# Side-chain replacements in a minibinder against a DUF3892 domain-containing protein

The target was a DUF3892 domain-containing protein from the TACK group.

Target sequence: MGKWADYLISAVKYDTKNRIIQVRQHQDFGEKIDEGEIIDRDTLTSNLKHGKTYMTVFSSNNNWKPGDYVRIVKMSGSYSIRTDSNKVEHDNLKFVLELE

Starting minibinder sequence: NPASLDLDDPERRRRILEIIKERLRELRASESDPGVVEDLGRFLDDDDLILSYFQSFLGTNPEALPAIRNSDDEPTIEQVVDAFVGRLRERLAA

The predicted pose of the binder on its target:
């Protein structure tokens, strides 16, 4: 049994410009995962910059399956938060469920 | 799942899933972005992933729920599925 990352992201909310407003993150303790909490984009960014690892998860058959690592993609004068390495200004966590 | 759509009816679930998969195959066949092609392949390989994402779509687009719940008419179901597939394509390409 293995820890997937420091945190897991189970849900995301975007604004109309595809910028992350909030995510639901959970601490991954390996054998268990906490109940989760909502954090804003600034908190997520700060944690990523300080070396915390994040992985997306999605629900399948009432279980969580691992998704992809989350990264900061740097561009001249800006950044985005994505699971791929595309240099575009839009945030995109792909398969993560969107908060209502 | 916060979606109010009841997908526990196996026949209705199977029908909706078949329509979604047909549209995803069509989209994949016409898509030029290799990343999107790969992501659509991941969707097509996992029925639970499709249904989970479709339920999320219905939760964030509640205007589509009456069409899904109250219609046995495949063209109406297909219109909702086309909107879902379009939204999914936009997310994968963003």
């Amino acid at each position: 049994m293995g820890k997937w990352a420091d945190y897991l992201i189970s849900a995301v909310k975007y604004d109309t410009k595809n910028r992350i407003i909030q995510v639901r993150q959970h601490q991954d303790f390996g054998e268990k995962i906490d109940e989760g909490e909502i954090i804003d984009r600034d908190t997520l960014t700060s944690n990523l910059k300080h070396g915390k690892t994040y992985m997306t998860v999605f629900s399948s058959n009432n279980n969580w399956k691992p998704g992809d690592y989350v990264r900061i993609v740097k561009m001249s004068g800006s950044y985005s938060i994505r699971t791929d390495s595309n240099k575009v200004e839009h945030d995109n966590l792909k398969f993560v469920l969107e908060l209502e | 799942n916060p979606a109010s759509l009841d997908l526990d009816d196996p026949e209705r679930r199977r029908r909706i899933l078949e329509i979604i998969k047909e549209r995803l195959r069509e989209l994949r066949a016409s898509e030029s972005d290799p990343g999107v092609v790969e992501d659509l392949g991941r969707f097509l390989d996992d029925d639970d992933l499709i249904l989970s994402y479709f339920q999320s779509f219905l939760g964030t687009n509640p205007e589509a729920l009456p069409a899904i719940r109250n219609s046995d008419d495949e063209p109406t179901i297909e219109q909702v599925v086309d909107a879902f597939v379009g939204r999914l394509r936009e997310r994968l390409a963003a």

All structures and outcomes described here were predicted by a structural model and were not verified by experiment.

## 1. Positions 42, 56 and 60

With the binder's arginine 42 changed to leucine, serine 56 to tryptophan and threonine 60 to tyrosine, predicted binding dropped. In the starting design, Arg42 formed a salt bridge with target Asp68, Ser56 hydrogen-bonded to the backbone of target Glu98, and Thr60 lay against target Glu100. The variant could not be placed reliably, so the lost charge and the added aromatic bulk both remained possible causes.

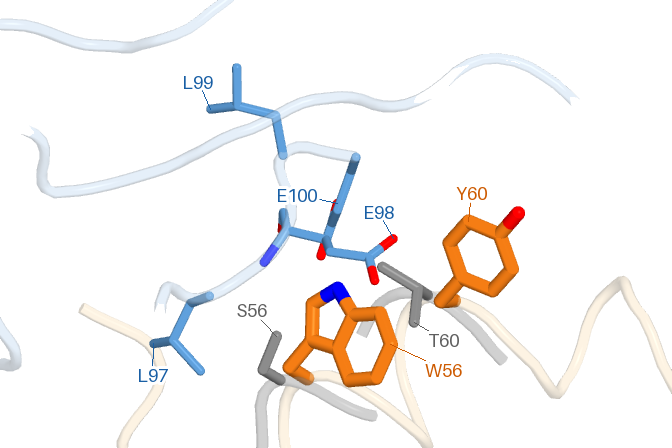
Threonine 60 to tyrosine and serine 56 to tryptophan beside target Leu97 to Glu100, with old side chains gray, new ones orange and target residues blue. Each close-up shows one of several predicted models, with close polar atoms joined by dashes; the text counts only contacts that most of the models share.

## 2. Positions 2, 39 and 56

Changing proline 2 to serine, aspartate 39 to histidine and serine 56 to leucine gave a much looser predicted grip than that of the incumbent, still the starting design. Pro2 had no stable contact, but Asp39 had paired with target Lys94. Histidine lacked the negative charge for that pairing, and leucine lacked serine's hydroxyl. No dependable complex emerged to show which mattered.

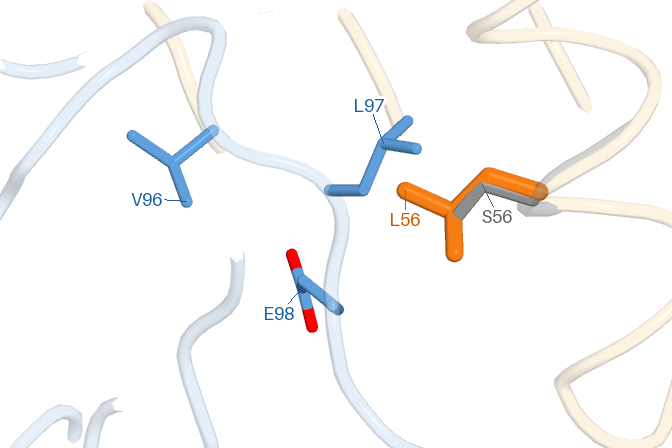
Serine 56 to leucine, overlaid on the incumbent's pose, near target Val96, Leu97 and Glu98.

## 3. Position 91

When arginine 91 alone was changed to leucine, the binder was predicted to bind far worse. Arg91, in helix 6, had rested against the target's Tyr14 and Lys94, hydrogen-bonded to its Asn18 and formed a salt bridge with its Glu98, while the binder's backbone here bonded to target Asn92. The variant's placement was uncertain, but leucine could supply neither the charge nor the side-chain hydrogen bond.

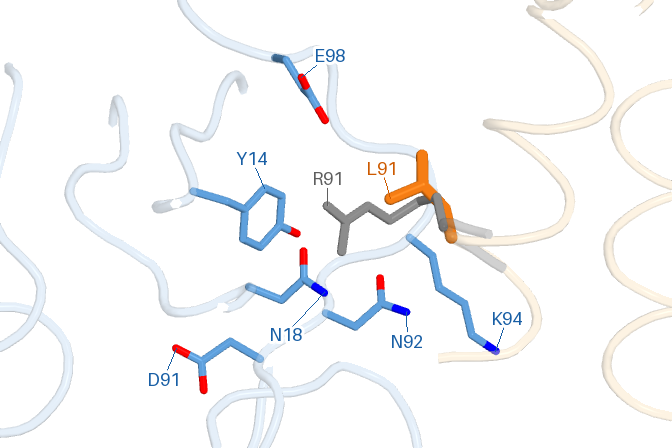
Arginine 91 to leucine among target Tyr14, Asn18, Lys94 and Glu98.

## 4. Position 91

The arginine 91 to alanine variant was expected to show much weaker binding than the incumbent, and it also lacked a reliable pose. Since a small nonpolar residue fared as badly as a larger one, the likely cause was the loss of arginine's reach and charged tip.

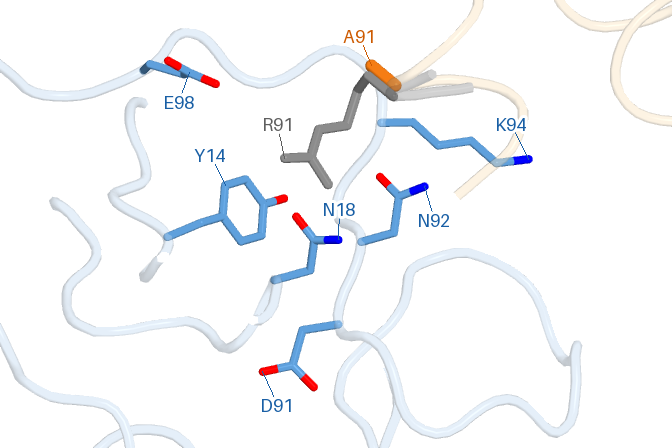
Arginine 91 to alanine beside target Tyr14, Asn18, Asn92 and Glu98.

## 5. Positions 53, 92 and 94

Predicted binding fell on changing tyrosine 53 to tryptophan, leucine 92 to glutamate and alanine 94 to serine. Tyr53 had only grazed the target loop from Lys94 to Glu98, Leu92 had brushed target Asn92 and Phe95, and the backbone of Ala94 had bonded to target Arg82. A larger ring or a new charge near Phe95 may have been unwelcome, although no trustworthy pose was available to test this.

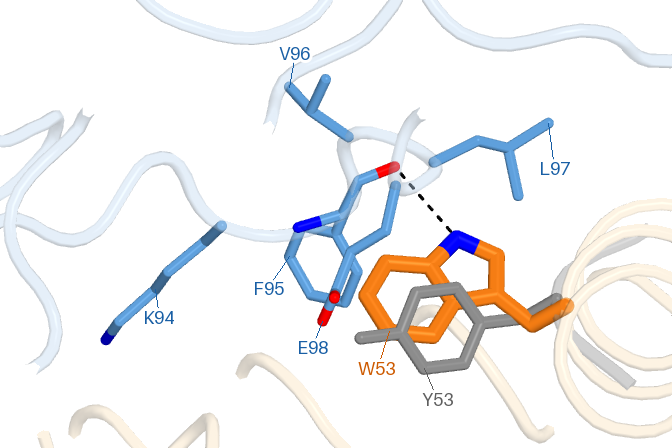
Tyrosine 53 to tryptophan along the target loop from Lys94 to Glu98.

## 6. Positions 52, 87 and 91

Serine 52 to tyrosine, arginine 87 to serine and arginine 91 to leucine together left the modelled grip far looser, with no well-defined complex. Ser52 had made only glancing contact with target Ser59 and Leu97, and Arg87 no steady contact. Leu91 alone had already caused a large decline, so little could be learned about the other two replacements.

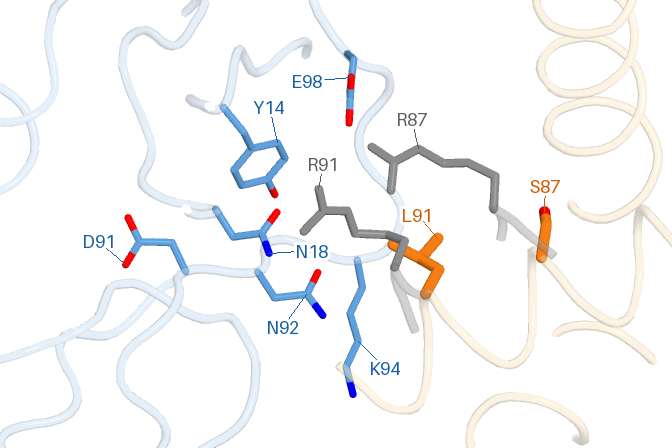
Arginine 91 to leucine and arginine 87 to serine near target Tyr14, Asn18 and Glu98.

## 7. Position 56

With only serine 56 changed to isoleucine, the model indicated that the binder would bind much worse. Ser56, in helix 4, had both touched target Leu97 and bonded to the backbone of target Glu98. The new arrangement was unresolved, but isoleucine, like the leucine tried earlier, had no polar group to offer that backbone.

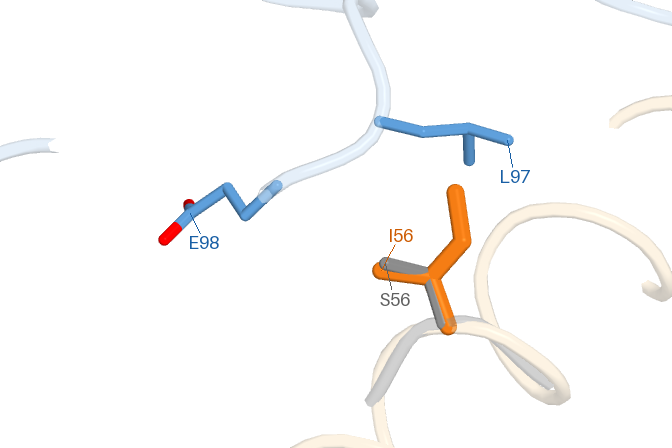
Serine 56 to isoleucine, superimposed on the incumbent's pose, beside target Leu97 and Glu98.

## 8. Positions 48, 92 and 94

A variant changing aspartate 48, leucine 92 and alanine 94 each to glutamate was predicted to bind more weakly than the incumbent. Asp48 had sat against target Ser60 and Asn61, and glutamate kept its charge on a longer arm. As in round 5, Glu92 put a charge where leucine had approached target Phe95. Without a settled pose, no single replacement could be blamed.

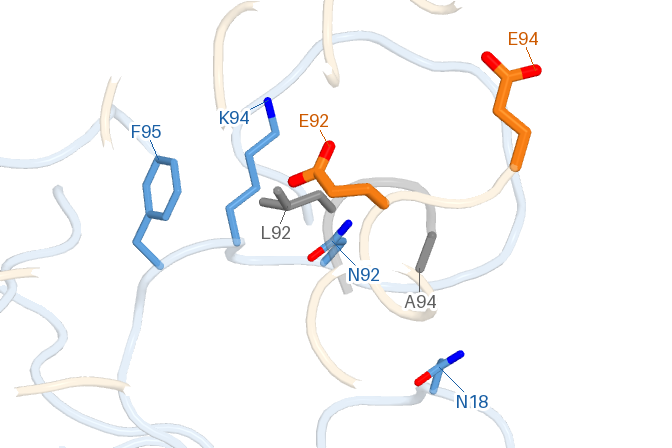
Alanine 94 to glutamate and leucine 92 to glutamate, overlaid on the incumbent's pose, near target Asn18, Asn92, Lys94 and Phe95.

## 9. Positions 48, 59 and 91

Given aspartate 48 to threonine, glycine 59 to tyrosine and arginine 91 to serine, computed binding dropped sharply. Gly59 had been at the fringe of target Glu100. The variant's position on the target was unclear, but losing Arg91 was probably enough: serine, although polar, was short and uncharged, and could not reproduce the salt bridge to target Glu98.

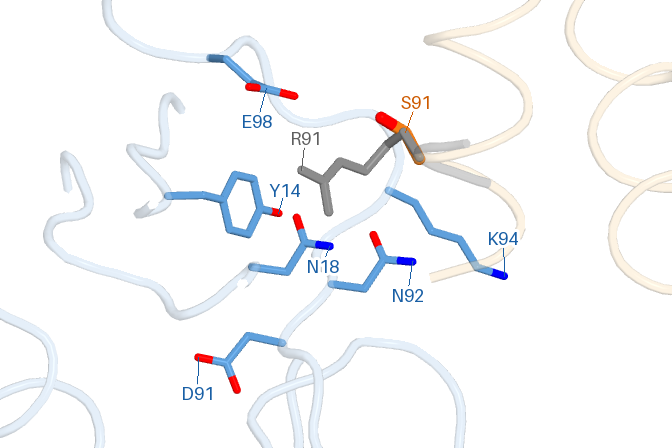
Arginine 91 to serine, laid onto the incumbent's pose, among target Tyr14, Asn18, Lys94 and Glu98.

## 10. Positions 37, 53 and 60

The variant with valine 37 to alanine, tyrosine 53 to leucine and threonine 60 to arginine had a tighter predicted grip. Leu53 settled against target Phe95, which tyrosine had merely skimmed, and Arg60 reached target Glu98 as well as Glu100. Position 37 had no steady contact before or after. Elsewhere, the binder's Leu92 gained contact with target Lys94, while its Arg42 left Phe95.

Both a nonpolar partner for the aromatic ring and a positive charge near the glutamates were plausible contributors. All three replacements were carried forward as the new incumbent.

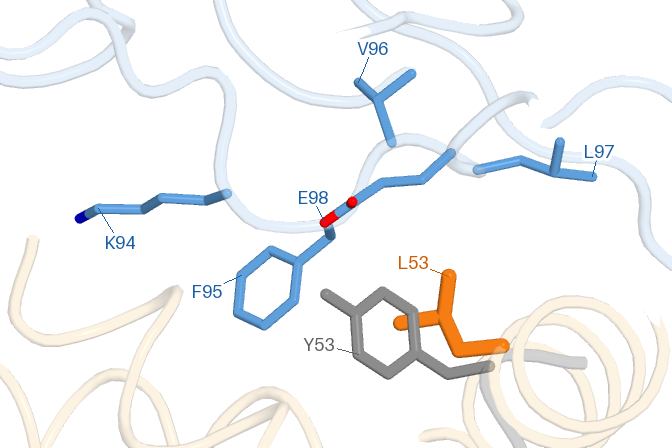
Tyrosine 53 to leucine beside target Phe95 and the surrounding loop.

## 11. Positions 43, 56 and 73

Once phenylalanine 43 was changed to alanine, serine 56 to histidine and aspartate 73 to serine, the binder was predicted to bind far better. Ala43 still touched target Phe95, and His56 preserved both the contact with target Leu97 and the bond to the Glu98 backbone. Position 56 could therefore accommodate a larger residue, perhaps because this one was polar. Position 73 made no lasting contact.

The binder's Leu88 now met Phe95, whereas its Asp39 lost that contact and its Arg60 no longer lay against Glu98. The smaller Ala43 may have let Phe95 sit differently, but these modest shifts did not explain so large a gain. This variant became the incumbent.

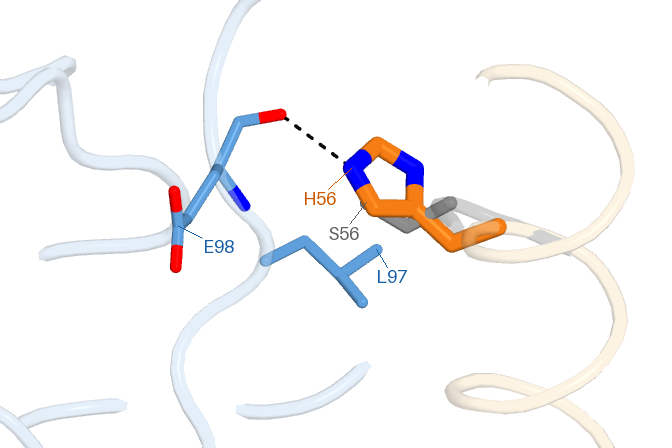
Serine 56 to histidine beside target Leu97 and Glu98.

## 12. Position 52

The serine 52 to valine variant was expected to bind more strongly than the incumbent. Where serine had made only light contacts, valine fitted against target Phe58, Ser60 and Leu97, probably covering nonpolar surface that had been poorly filled. Nearby, the binder's Asp48 exchanged hydrogen bonds to target Ser60 and Asn61 for a salt bridge with target Lys65. Val52 was retained.

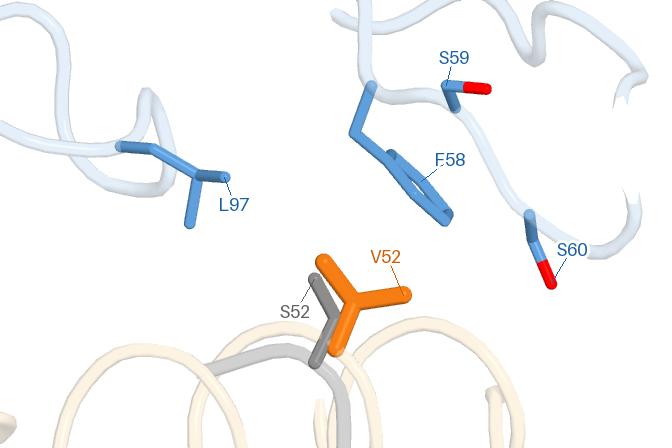
Serine 52 to valine among target Phe58, Ser59, Ser60 and Leu97.

## 13. Position 53

Returning leucine 53 to tyrosine lowered predicted binding steeply. Tyrosine kept the contact with target Phe95 and added one with target Leu97, so the contacts alone did not account for the result. Its larger, rigid ring may have fitted less comfortably. This single replacement supported leucine at position 53, at least in the current background.

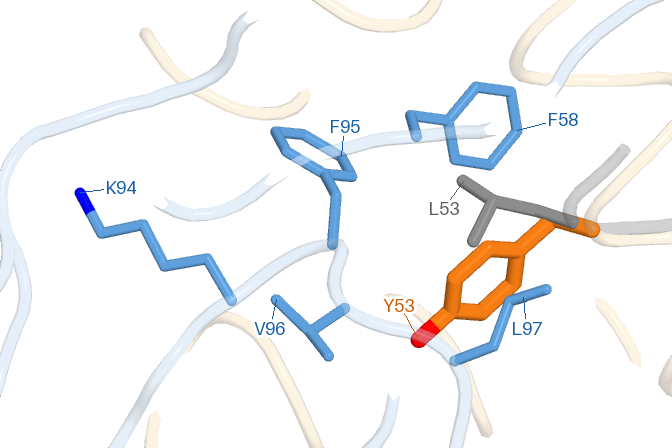
Leucine 53 to tyrosine near target Phe58, Phe95 and Leu97.

## 14. Positions 22, 52 and 53

With glutamate 22 to arginine, valine 52 to alanine and leucine 53 to threonine, the computed grip was looser than before. Position 22 had no steady target contact in either form. Ala52 only brushed target Phe58, Ser59 and Leu97, while Thr53 touched Leu97 instead of Phe95. Both smaller side chains presumably covered the target's hydrophobic patch less well.

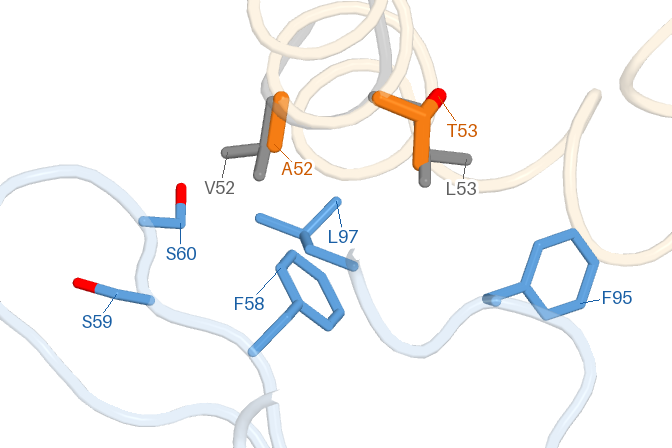
Valine 52 to alanine and leucine 53 to threonine facing target Phe58, Phe95 and Leu97.

## 15. Positions 39, 60 and 88

If aspartate 39 became glutamate, arginine 60 serine and leucine 88 proline, the binder would bind far worse, according to the prediction. In the incumbent, Asp39 paired with target Lys94, Leu88 lay against target Phe95, and Arg60 bonded to the backbone of target Glu98 and Leu99 and formed a salt bridge with Glu100. No reliable complex was obtained. Proline may have distorted helix 6, which also carried Arg91, though its effect was not isolated.

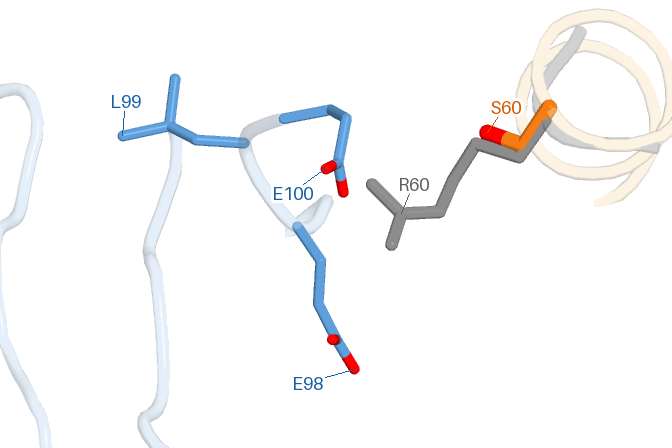
Arginine 60 to serine, superimposed on the incumbent's pose, near target Glu98, Leu99 and Glu100.

## 16. Positions 39, 49 and 87

Changing aspartate 39 to lysine, leucine 49 to phenylalanine and arginine 87 to valine was expected to give much weaker binding than the incumbent. Lys39 put a like charge where aspartate had paired with target Lys94, and Phe49 added bulk where leucine had met target Phe58 and Phe95. Arg87 had only grazed target Glu98. Repulsion and crowding were both conceivable, but the pose was too uncertain to distinguish them.

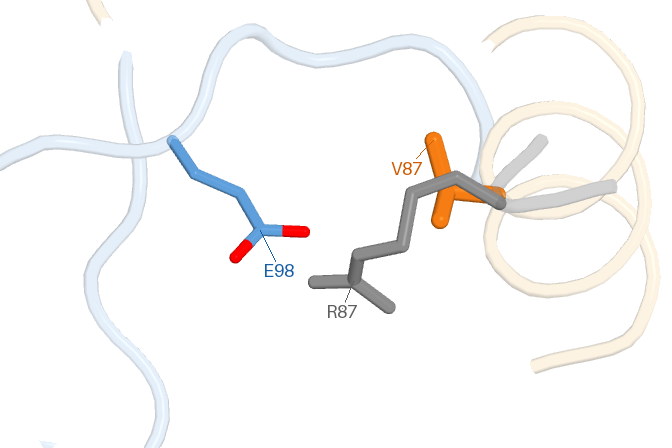
Arginine 87 to valine, laid onto the incumbent's pose, beside target Glu98.

## 17. Position 60

Predicted binding stayed about level when arginine 60 was changed to glutamine. Glutamine kept the hydrogen bond to the backbone of target Glu98 but lost the contacts with target Leu99 and Glu100. The salt bridge thus appeared dispensable, and a neutral hydrogen-bond donor seemed sufficient. The incumbent kept Arg60.

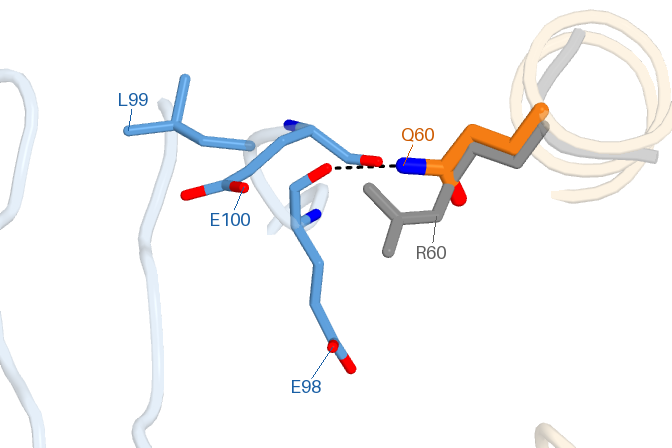
Arginine 60 to glutamine beside target Glu98, Leu99 and Glu100.

## 18. Position 92

The leucine 92 to asparagine variant had a far looser modelled grip. Leucine had rested on target Lys94 and Phe95, whereas asparagine touched only Phe95. The neighbouring Arg91 also lost its contact with Lys94 and its salt bridge to target Glu98. A like-charge approach between binder Arg42 and Lys94 disappeared, but this evidently did not compensate. Leu92 probably helped hold Arg91 in place, consistent with the poorer results of both Glu92 variants.

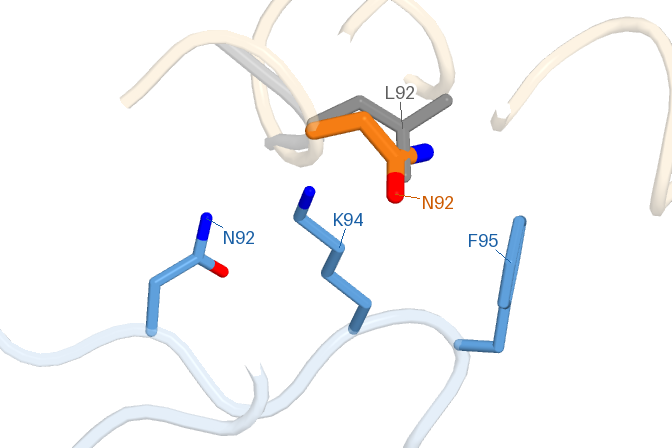
Leucine 92 to asparagine near target Asn92, Lys94 and Phe95.

## What the predictions favored

The best design was that of round 12, which carried Ala37, Ala43, Val52, Leu53, His56, Arg60 and Ser73. It was predicted to bind far better than the starting design, and its interface was modelled with confidence.

Final sequence: NPASLDLDDPERRRRILEIIKERLRELRASESDPGVAEDLGRALDDDDLILVLFQHFLGRNPEALPAIRNSDSEPTIEQVVDAFVGRLRERLAA

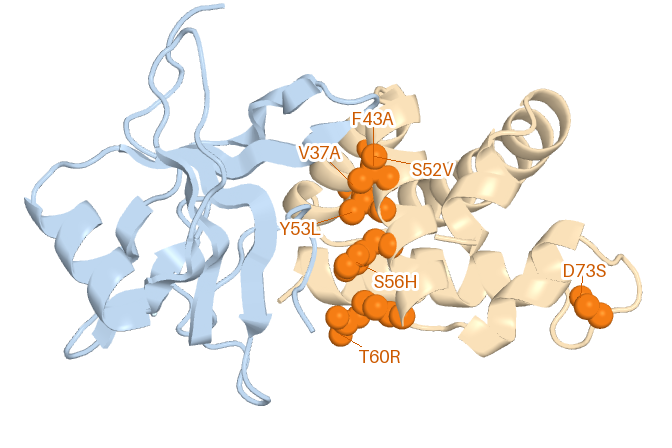
The final complex, with the target pale blue, the binder pale orange and side chains that differ from the start as orange spheres.

The predictions favored compact nonpolar side chains over the target's Phe58, Phe95 and Leu97. Val52 and Leu53 had direct support from single replacements, as did Leu92 against target Lys94 and Phe95. The binder's Ala43, Leu49 and Leu88 completed this surface but were never tested alone.

Around that patch, the predictions favored polar partners. The clearest was Arg91, reaching target Tyr14, Asn18 and Glu98. Positions 56 and 60 suited side chains able to hydrogen-bond to the Glu98 backbone: serine or histidine at 56, and arginine or glutamine at 60. The final model also paired binder Asp39 with target Lys94, Arg42 with target Asp68, and Asp46 and Asp48 with target Lys65, although the value of each pair was not established.

The choices to avoid, on these predictions, were replacing Arg91 with a shorter, uncharged residue, placing a branched nonpolar residue at 56, restoring tyrosine at 53 and making position 92 polar. Proline within helix 6 and loss of the negative charge at 39 were also suspect, but only on evidence from combined replacements.